Q: The target is a DUF1330 domain-containing protein from Hyphomicrobiales, possibly a single domain of it: MPKAYWVVTYRSVTNPAAWEAYAKLAKPAIAEAGGRFLALTQPAKVYESGMNQRVVLVEFDNLEKAIACHDTPGYAAALKALGTGNVERDLRIVEGAA

The starting binder is an antibody Fv, with heavy and light chains each numbered sequentially: VH: EVQLVESGGGLVQPGGSLRLSCAASGYTDTITLTNWVRQAPGKGLEWVGDILFGVDLINYNQNFKDRFTISRDKSKNTAYLQMNSLRAEDTAVYYCARWDFGAKPSDYKMYWGQGTLVTVSS VL: DIQMTQSPSSLSASVGDRVTITCRASESISKYGAYFVNWFQQKPGKAPKLLIYSASKLQSGVPSRFSGSGSGTDFTLTISSLQPEDFATYYCHQGHYDQAAFGQGTKVEIK

This is the structural model for those sequences.
């Protein structure tokens, strides 16, 4: 089965403390769901419309697991900590190439 | 099994203050979300606020934010609701309710205490 | 904030009836998932009891005659065959993000 990925790009982080609370809960929840962090960093380089903001890549064994991770109790708690209006980000779940 | 016990309710005059406690028995090392929920006589449930243990994030229903404060004692596994400037409409049974976030997607658990009555009257 | 509007406010039913209670969110929850959409049962003088979590998942120890469904803004609780112990008040609830709200409640009474 093809691997699957969370691709998360941030546009802004207006409340870093809320993000830190989110991350403290989200990282264990993602790991428990079988996610492996491939990147959790600022871009090394930015082109065109890219933003110099945090990028997160997480790998999963398959698409079903990647989607299921978002719906776990642990990830729901992380989203509660993140709240609304504290970051602006794009989260996409994609299947990798065969 | 977790059990929750509220205490600190009673009769208080308008303008007075009370501090409610929600003590949890039974240990877990999971992330928990403890809620305060109230119910006036003959009325429905109303969310007052919550505290997410582990990161100590506190959220309030905007109607109470200026008079009520939520806190916890890290050493006693206890959450508190400090209520100030009490009014007759604050008369209610106050419950604590706790969500435990288990390690697996299916391990979602919730616990309620028995409630403690707060009566605000002259 | 996301408010939950529950209907009906009360209903009368007989043992064996199928009962459906609806709850509408003031804005779509689908963008974030329905994980903290829940249904509670409350009997007089007692604390509420969780029946359904994540919109459709049955809590441990709750009879299978209870079911939940819905997405977006519209959520339902169904009791497939009402039993004597099911006469109670039912509340929908959302607890997403830095907020929470209960519906107004639905009292289920014996006909």
């Amino acid at each position: 089965m093809p691997k699957a990925y969370w691709v998360v790009t941030y546009r802004s982080v207006t409340n870093p403390a809320a993000w830190e609370a989110y991350a403290k809960l989200a990282k264990p929840a993602i790991a428990e769901a079988g996610g492996r962090f491939l990147a959790l960093t600022q871009p090394a380089k930015v082109y065109e419309s890219g933003m110099n903001q945090r990028v997160v890549l997480v790998e999963f064994d398959n698409l079903e697991k990647a989607i299921a991770c978002h719906d776990t109790p642990g990830y729901a708690a992380a989203l509660k900590a993140l709240g609304t209006g504290n970051v602006e980000r794009d989260l996409r779940i994609v299947e990798g190439a065969a | 099994e977790v059990q929750l016990v509220e205490s600190g309710g009673g009769l208080v005059q308008p303008g007075g203050s009370l501090r409610l406690s929600c003590a949890a028995s039974g240990y877990t090392d999971t992330i928990t979300l403890t809620n305060w929920v109230r119910q006036a006589p003959g009325k429905g449930l109303e969310w007052v606020g919550d505290i997410l243990f582990g990161v100590d994030l506190i959220n309030y229903n905007q109607n109470f934010k200026d008079r009520f404060t939520i806190s916890r004692d890290k050493s006693k596994n206890t959450a508190y609701l400090q209520m100030n400037s009490l009014r007759a409409e604050d008369t209610a049974v106050y419950y604590c309710a706790r969500w435990d976030f288990g390690a697996k997607p299916s391990d979602y658990k919730m616990y309620w205490g028995q409630g403690t009555l707060v009566t605000v009257s002259s | 904030d996301i408010q939950m509007t529950q209907s009906p406010s009360s209903l009368s039913a007989s043992v064996g009836d199928r009962v459906t209670i609806t709850c509408r969110a003031s804005e779509s929850i689908s963008k974030y998932g329905a994980y903290f959409v829940n249904w509670f049962q409350q009997k007089p003088g007692k604390a509420p009891k969780l029946l359904i979590y994540s919109a459709s998942k049955l809590q441990s120890g709750v009879p299978s005659r209870f079911s939940g469904s819905g997405s977006g803004t519209d959520f339902t609780l169904t009791i497939s065959s009402l039993q004597p112990e099911d006469f109670a008040t039912y509340y929908c609830h959302q607890g997403h993000y830095d907020q929470a709200a209960f519906g107004q409640g639905t009292k289920v009474e014996i006909k």

Which part of the target is in play?

A: A mostly helical surface, made of residues from Ala21 to Glu32 and from His70 to Thr84, with Thr72, Gly83 and Thr84 in loops. All structures here, and all verdicts on whether binding strengthens, weakens or holds, are computed rather than measured. The starting design has no reliably predicted position on the target.

Q: The first trial changes light Tyr35 to Gln in CDR-L1 and light Gly95 to Leu in CDR-L3. What happens?

A: Predicted affinity falls. One loop loses an aromatic ring and the other gains bulk where it had no side chain. Neither design docks convincingly, so contacts cannot explain the drop.

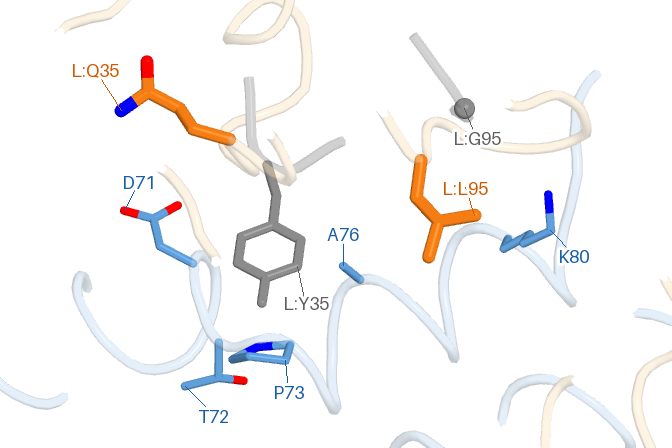
Light Tyr35 to Gln and Gly95 to Leu near target Pro73, Ala76 and Lys80, with old side chains gray, new ones orange and target residues blue. Each close-up shows one of several predicted models, with close polar atoms joined by dashes; only those that persist from model to model count as bonds in the text.

Q: What about heavy Lys104 to Arg in CDR-H3, with light Asp98 to Phe in CDR-L3?

A: The pair scores below the starting design. Arginine keeps the positive charge, while phenylalanine replaces an acid with a hydrophobic ring. Placement remains uncertain, leaving the cause unclear.

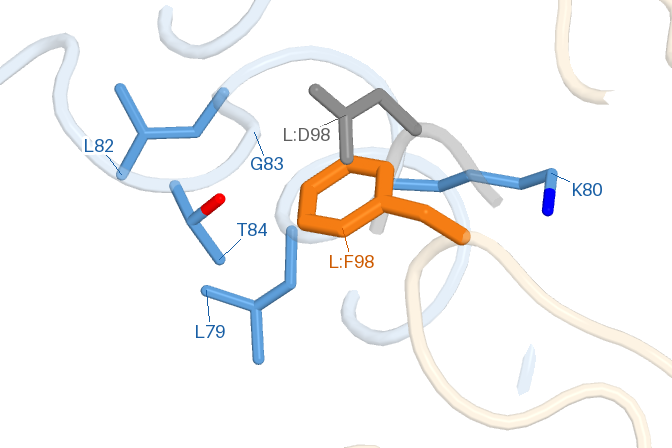
Light Asp98 to Phe, with target Lys80, Gly83 and Thr84.

Q: And heavy Val55 to Ser in CDR-H2 and Phe101 to Met in CDR-H3, plus light His96 to Glu and Gln99 to Glu in CDR-L3?

A: These are expected to hurt. They make CDR-H2 more polar, swap a ring for a flexible chain and add negative charge to CDR-L3, but there is no dependable interface to interpret.

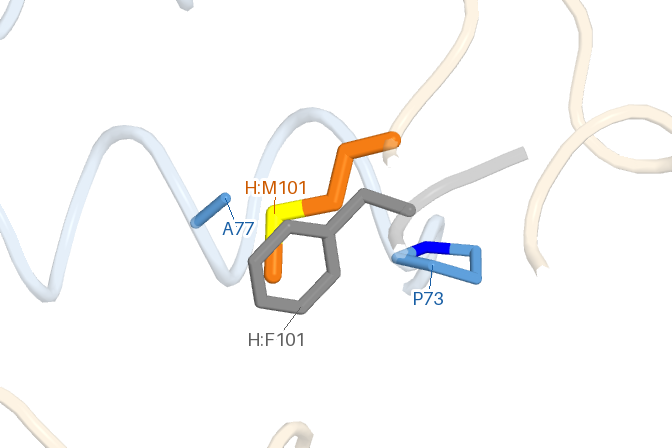
Heavy Phe101 to Met, with target Pro73 and Ala77.

Q: How does heavy Leu33 to Phe in CDR-H1 fare alongside heavy Phe101 to Glu?

A: It ranks below the start, which remains the working design. Position 33 grows and position 101 becomes charged, again with no settled pose to show which matters.

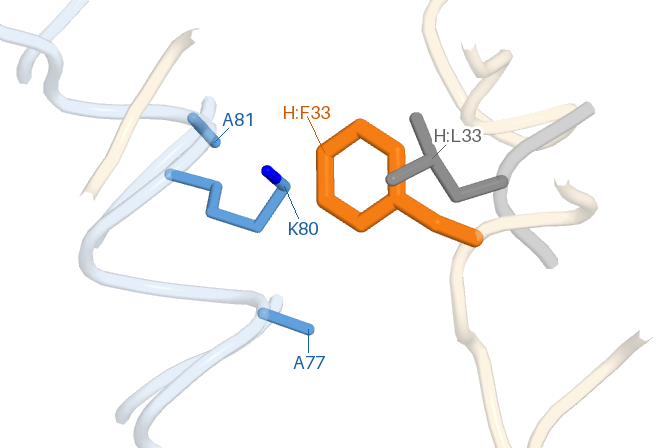
Heavy Leu33 to Phe, with target Ala77, Lys80 and Ala81.

Q: Suppose heavy Ile31 goes to Val in CDR-H1 and heavy Phe101 to Leu.

A: Predicted affinity rises, and this becomes the working design. A credible pose appears, with heavy Val31 against target Leu25 and heavy Leu101 against target Ala77. Both mutations trim a side chain while keeping it hydrophobic, which may let the loops settle against the helices, though their contributions cannot be separated. Nearby, heavy Asp50 forms a salt bridge with target Lys80.

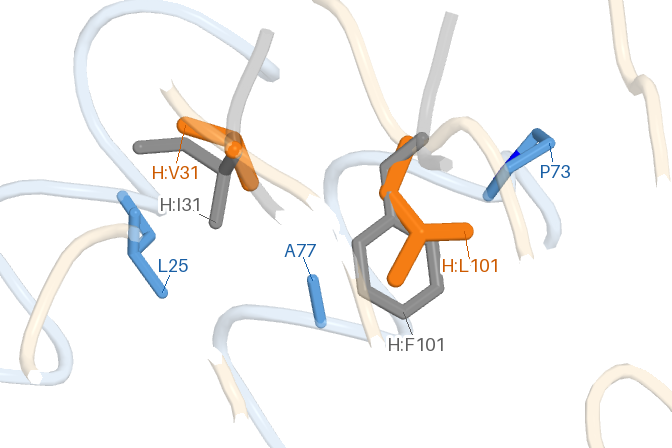
Heavy Phe101 to Leu and Ile31 to Val, with target Leu25, Pro73 and Ala77.

Q: On that design, what comes of heavy Leu33 to Ala and Leu52 to Trp in CDR-H2, with light Phe36 to Leu in CDR-L1 and Tyr97 to Phe in CDR-L3?

A: Predicted affinity falls sharply, and the pose is lost. In the working design, heavy Leu33 rests on target Lys80, heavy Leu52 on Ala81 and light Phe36 on Ala76. Light Tyr97 lies against target Leu79, Gly83 and Thr84, and its backbone hydrogen-bonds to Lys80. Resizing so many contacting side chains at once probably spoils the fit.

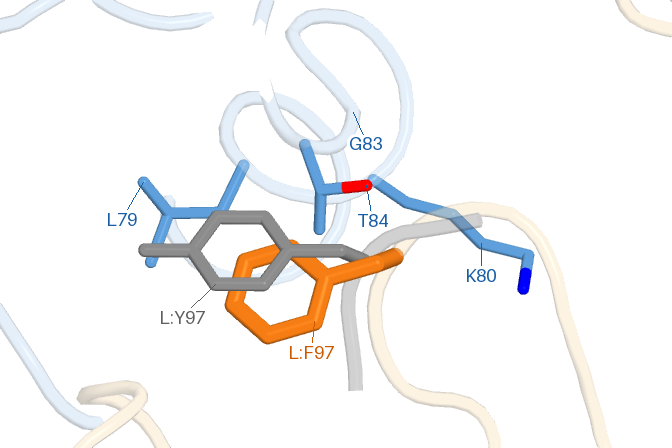
Light Tyr97 to Phe, with target Leu79, Lys80, Gly83 and Thr84.

Q: What about heavy Leu52 to Ile with light Gly95 to Leu?

A: This scores below the working design and has no clear placement. Isoleucine branches closer to the backbone than leucine, so it may sit differently on target Ala81. Light Gly95 only grazes target Lys80, but a side chain there could crowd the lysine.

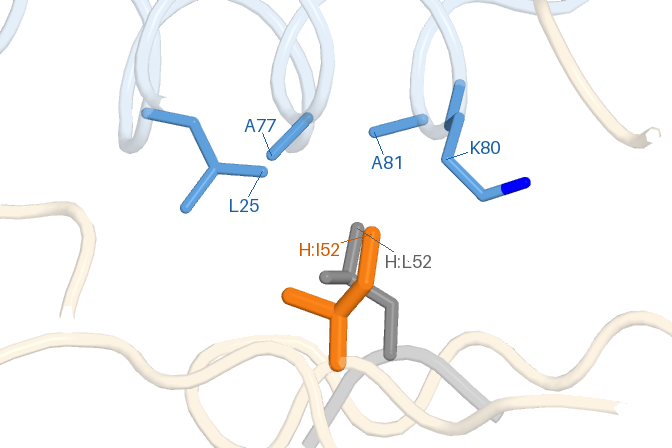
Heavy Leu52 to Ile, with target Leu25, Ala77, Lys80 and Ala81.

Q: And heavy Leu52 to Ile with light Ser54 to Tyr in CDR-L2, Gly95 to Ile and Asp98 to Ser?

A: That set is expected to hurt badly, and docking becomes uncertain. The same concerns apply at heavy 52 and light 95. Light Asp98 also touches target Gly83 and hydrogen-bonds to Thr84, which a shorter serine may not reach. Light Ser54 has no consistent target contact to lose.

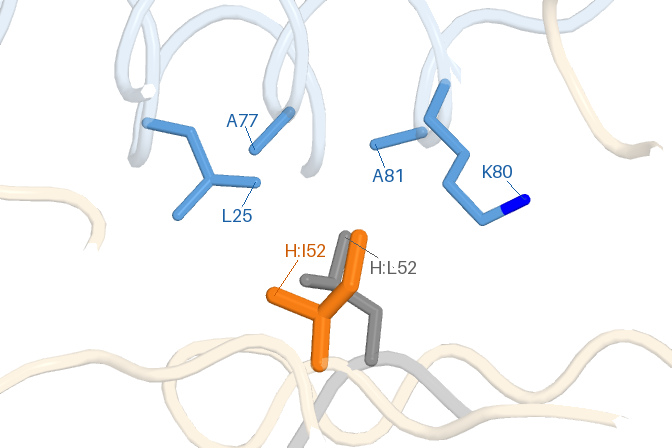
Heavy Leu52 to Ile, beside target Ala77, Lys80 and Ala81.

Q: What does heavy Asp50 to Leu in CDR-H2 do, together with light Asp98 to Glu?

A: Predicted affinity drops steeply, with no trustworthy pose. Leucine cannot form the salt bridge with target Lys80, and may leave that charge enclosed without a partner. That is a plausible cause, although lengthening light Asp98 could also disturb its hydrogen bond to target Thr84.

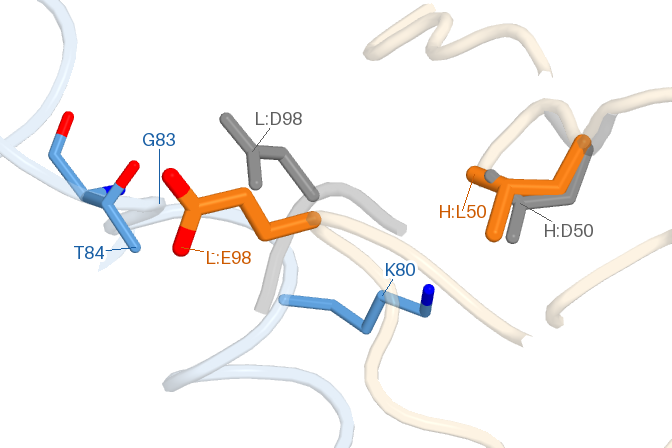
Light Asp98 to Glu and heavy Asp50 to Leu, overlaid on the working design's pose with target Lys80, Gly83 and Thr84.

Q: How about heavy Leu101 to Trp and light Gly95 to Phe?

A: The variant scores far below the working design and no longer docks clearly. Large rings replace the leucine on target Ala77 and the glycine beside target Lys80. There may be too little room at either spot.

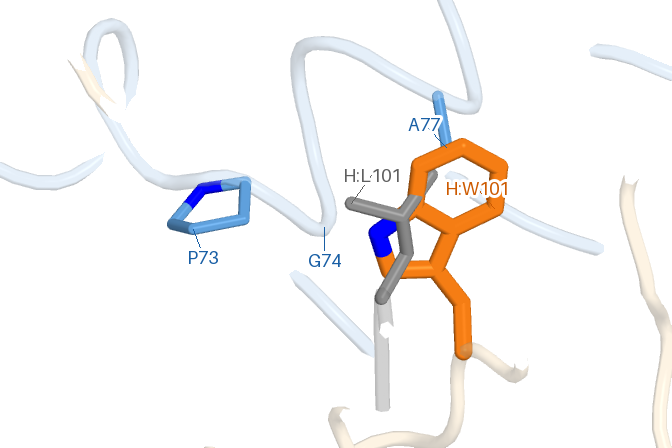
Heavy Leu101 to Trp, with target Pro73, Gly74 and Ala77.

Q: And heavy Leu52 to Glu with heavy Leu101 to Gly?

A: A large fall in affinity is predicted, and the pose dissolves. These leucines cover target Ala81 and Ala77, whose methyl groups suit hydrophobic partners. Glutamate brings a charge to that surface and glycine leaves it uncovered, both probably at a cost.

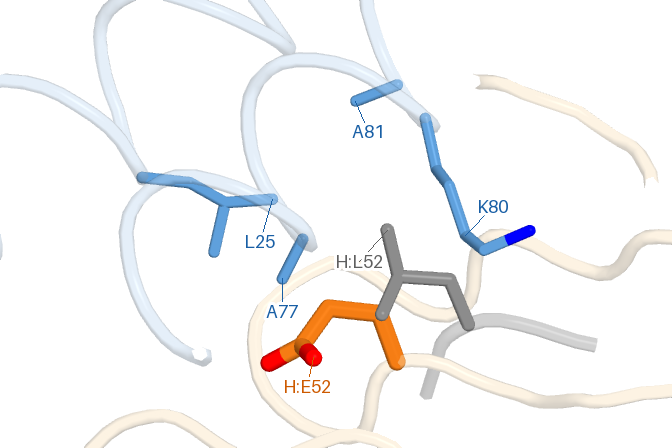
Heavy Leu52 to Glu, with target Leu25, Ala77, Lys80 and Ala81.

Q: What follows from heavy Leu33 to Arg and Leu101 to Asn, with light Tyr35 to Gln and Tyr97 to Phe?

A: They are expected to hurt greatly, and no stable placement emerges. Arginine puts a positive charge by target Lys80. Polar amides replace heavy Leu101 on target Ala77 and light Tyr35 on target Ala76, while light 97 loses its hydroxyl. Repulsion and poorer hydrophobic packing could both contribute.

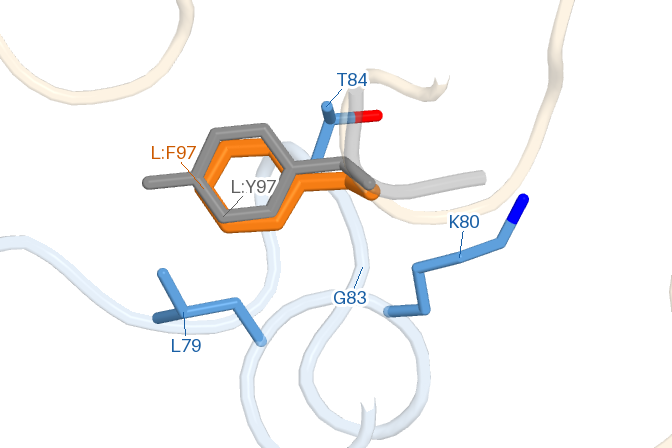
Light Tyr97 to Phe, near target Leu79, Gly83 and Thr84.

Q: Take heavy Leu33 to Lys with heavy Asn59 to Phe in CDR-H2.

A: This lands far below the working design, without a reliable pose. Heavy Leu33 lies against target Lys80, so a lysine there might repel it. Heavy Asn59 only brushes Lys80, and the effect of its new ring cannot be read separately.

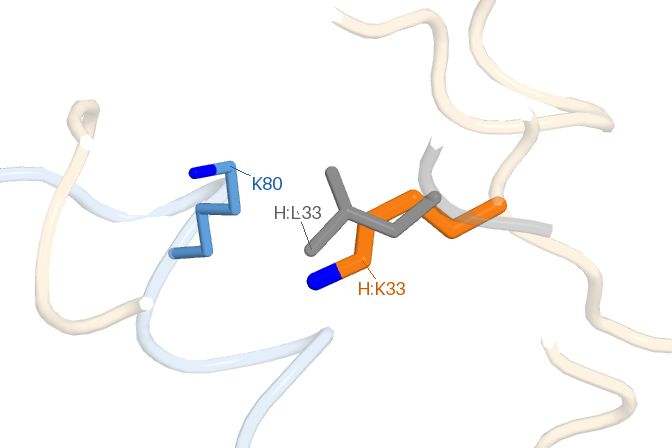
Heavy Leu33 to Lys, with target Lys80.

Q: What about heavy Asp50 to Ser, heavy Ala103 to Gln and Tyr108 to Phe in CDR-H3, and light Tyr97 to Phe?

A: Predicted affinity falls a long way, and the placement is lost. Serine gives up the salt bridge to target Lys80, as leucine did earlier. But heavy Ala103, against target Glu32, also grows, and both heavy Tyr108, against target Pro73, and light Tyr97 lose hydroxyls. The missing charge is only one suspect.

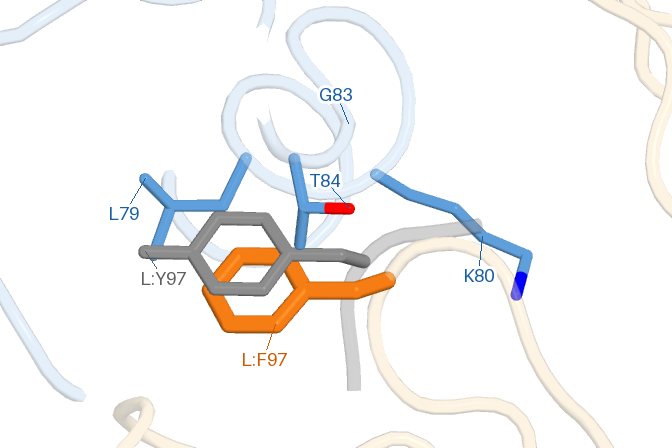
Light Tyr97 to Phe, beside target Leu79, Lys80 and Thr84.

Q: And heavy Asn59 to Trp, with light Tyr32 to Arg in CDR-L1, Asp98 to Met and Gln99 to Arg?

A: The combination is expected to help and becomes the working design. Heavy Trp59 packs against target Lys80 and Ala81, where asparagine hardly reached. A broad ring suits the hydrocarbon stem of a lysine, which may explain part of the gain. Light Met98 keeps the contact with target Gly83 and gives up the hydrogen bond to Thr84, while its backbone now bonds to Lys80. Light Arg32 skims target His70, as tyrosine did, and also Leu79 and Thr84.

There are losses too. Light Arg99 has no steady contact, whereas the backbone of Gln99 bonded to target Lys80. Heavy Leu52, heavy Leu101 and light Tyr35 slip off their target alanines. No single mutation can take credit for the net gain.

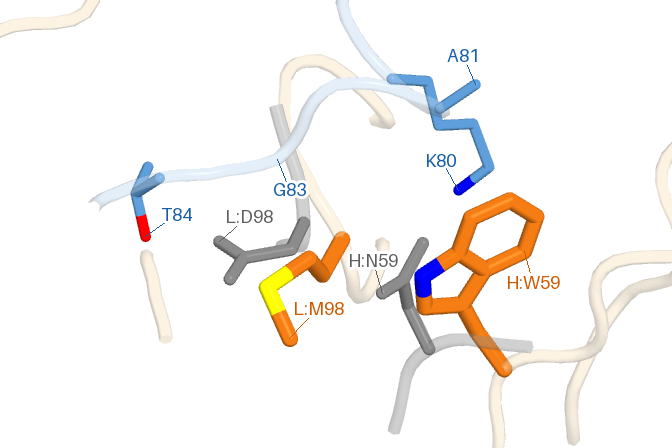
Light Asp98 to Met and heavy Asn59 to Trp, with target Lys80, Ala81, Gly83 and Thr84.

Q: What happens with heavy Val31 back to Ile and heavy Pro105 to Gln in CDR-H3?

A: Predicted affinity rises substantially, and both are carried forward. Heavy Ile31 touches target Leu25 just as valine did, so valine is evidently not essential. Heavy Gln105 reaches target Pro73, where proline made no lasting contact. Heavy Leu52 now packs against target Lys80 and Ala81, and heavy Leu101 returns to Ala77. Removing proline's backbone constraint may let CDR-H3 seat better, though the larger isoleucine could contribute too.

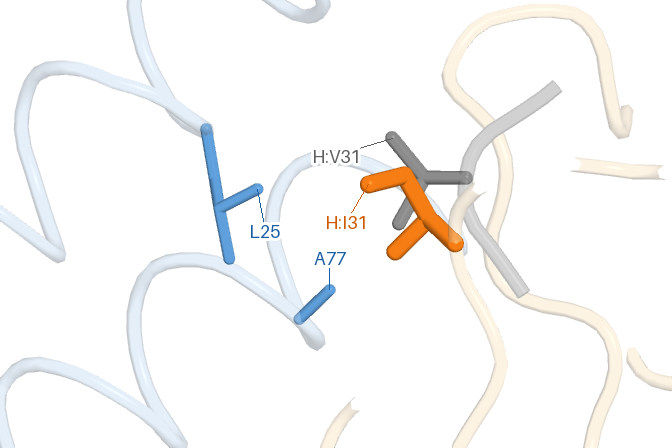
Heavy Val31 to Ile, with target Leu25 and Ala77.

Q: And heavy Ile31 to Trp, Gly54 to Asp in CDR-H2, and Ala103 to Asp and Ser106 to Asp in CDR-H3?

A: This scores far below the working design and loses its defined pose. Tryptophan may be too large against target Leu25. The backbone of heavy Gly54 hydrogen-bonds to target Lys24, an arrangement that a side chain could strain. Heavy Ala103 rests on target Pro28 and heavy Ser106 grazes Pro73, nonpolar rings that offer little to an aspartate.

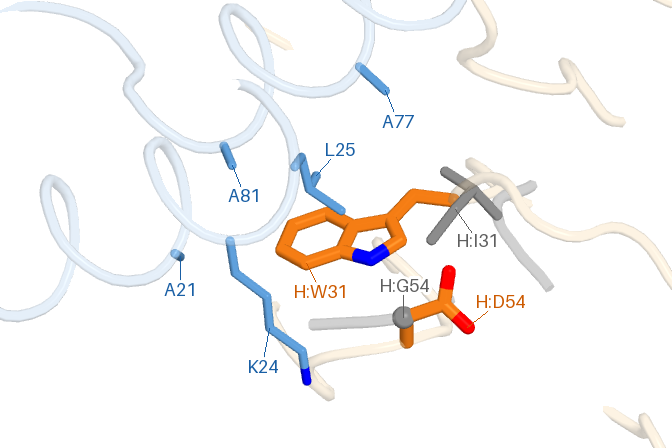
Heavy Ile31 to Trp and Gly54 to Asp, overlaid on the working design's pose with target Ala21, Lys24 and Leu25.

Q: Which design is best overall?

A: The one with heavy Trp59, Leu101 and Gln105 and light Arg32, Met98 and Arg99, with heavy Ile31 restored. It scores far above the start, and its interface is confidently predicted: VH: EVQLVESGGGLVQPGGSLRLSCAASGYTDTITLTNWVRQAPGKGLEWVGDILFGVDLIWYNQNFKDRFTISRDKSKNTAYLQMNSLRAEDTAVYYCARWDLGAKQSDYKMYWGQGTLVTVSS VL: DIQMTQSPSSLSASVGDRVTITCRASESISKRGAYFVNWFQQKPGKAPKLLIYSASKLQSGVPSRFSGSGSGTDFTLTISSLQPEDFATYYCHQGHYMRAAFGQGTKVEIK

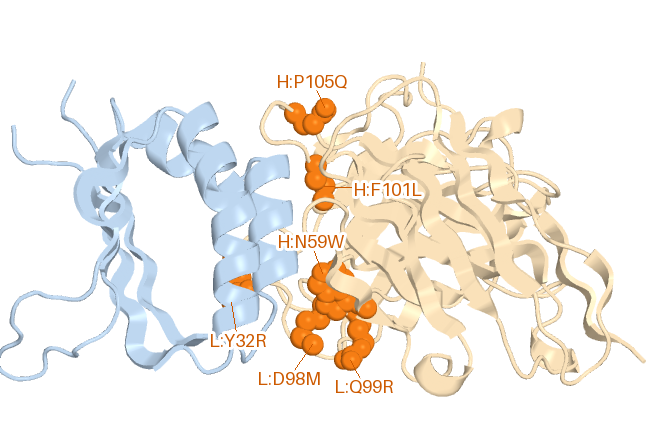
The final complex, with the target pale blue, the binder pale orange and side chains that differ from the start as orange spheres.

Q: What does this target want from a binder?

A: The predictions favor a snug, largely hydrophobic surround for target Lys80. Heavy Asp50 pairs with its charge, heavy Leu33, Leu52 and Trp59 pack against it, and the backbone of light Met98 adds a hydrogen bond.

On the neighboring helical surface, they favor medium-sized aliphatic side chains: heavy Ile31 and Val55 at target Leu25, Leu52 and Leu57 at Ala81, and Leu101 at Pro73 and Ala77. Heavy Gly54 bonds to target Lys24 through its backbone, and small heavy Ala103 fits against Pro28.

Longer and aromatic side chains hold the edges. Heavy Lys104 meets target Glu32, heavy Gln105 and Tyr108 meet Pro73, and the tyrosine also bonds to the backbone of Asp71. Light Arg32, Tyr97 and Met98 together cover target Leu79, Gly83 and Thr84, with the arginine bonding to the backbone of Gly83.

Since every trial combines mutations, the warnings are inferences. The predictions disfavor removing the acid at heavy 50, putting positive charge at heavy 33, placing polar groups or large rings at heavy 52 and 101, and adding bulk at light Gly95.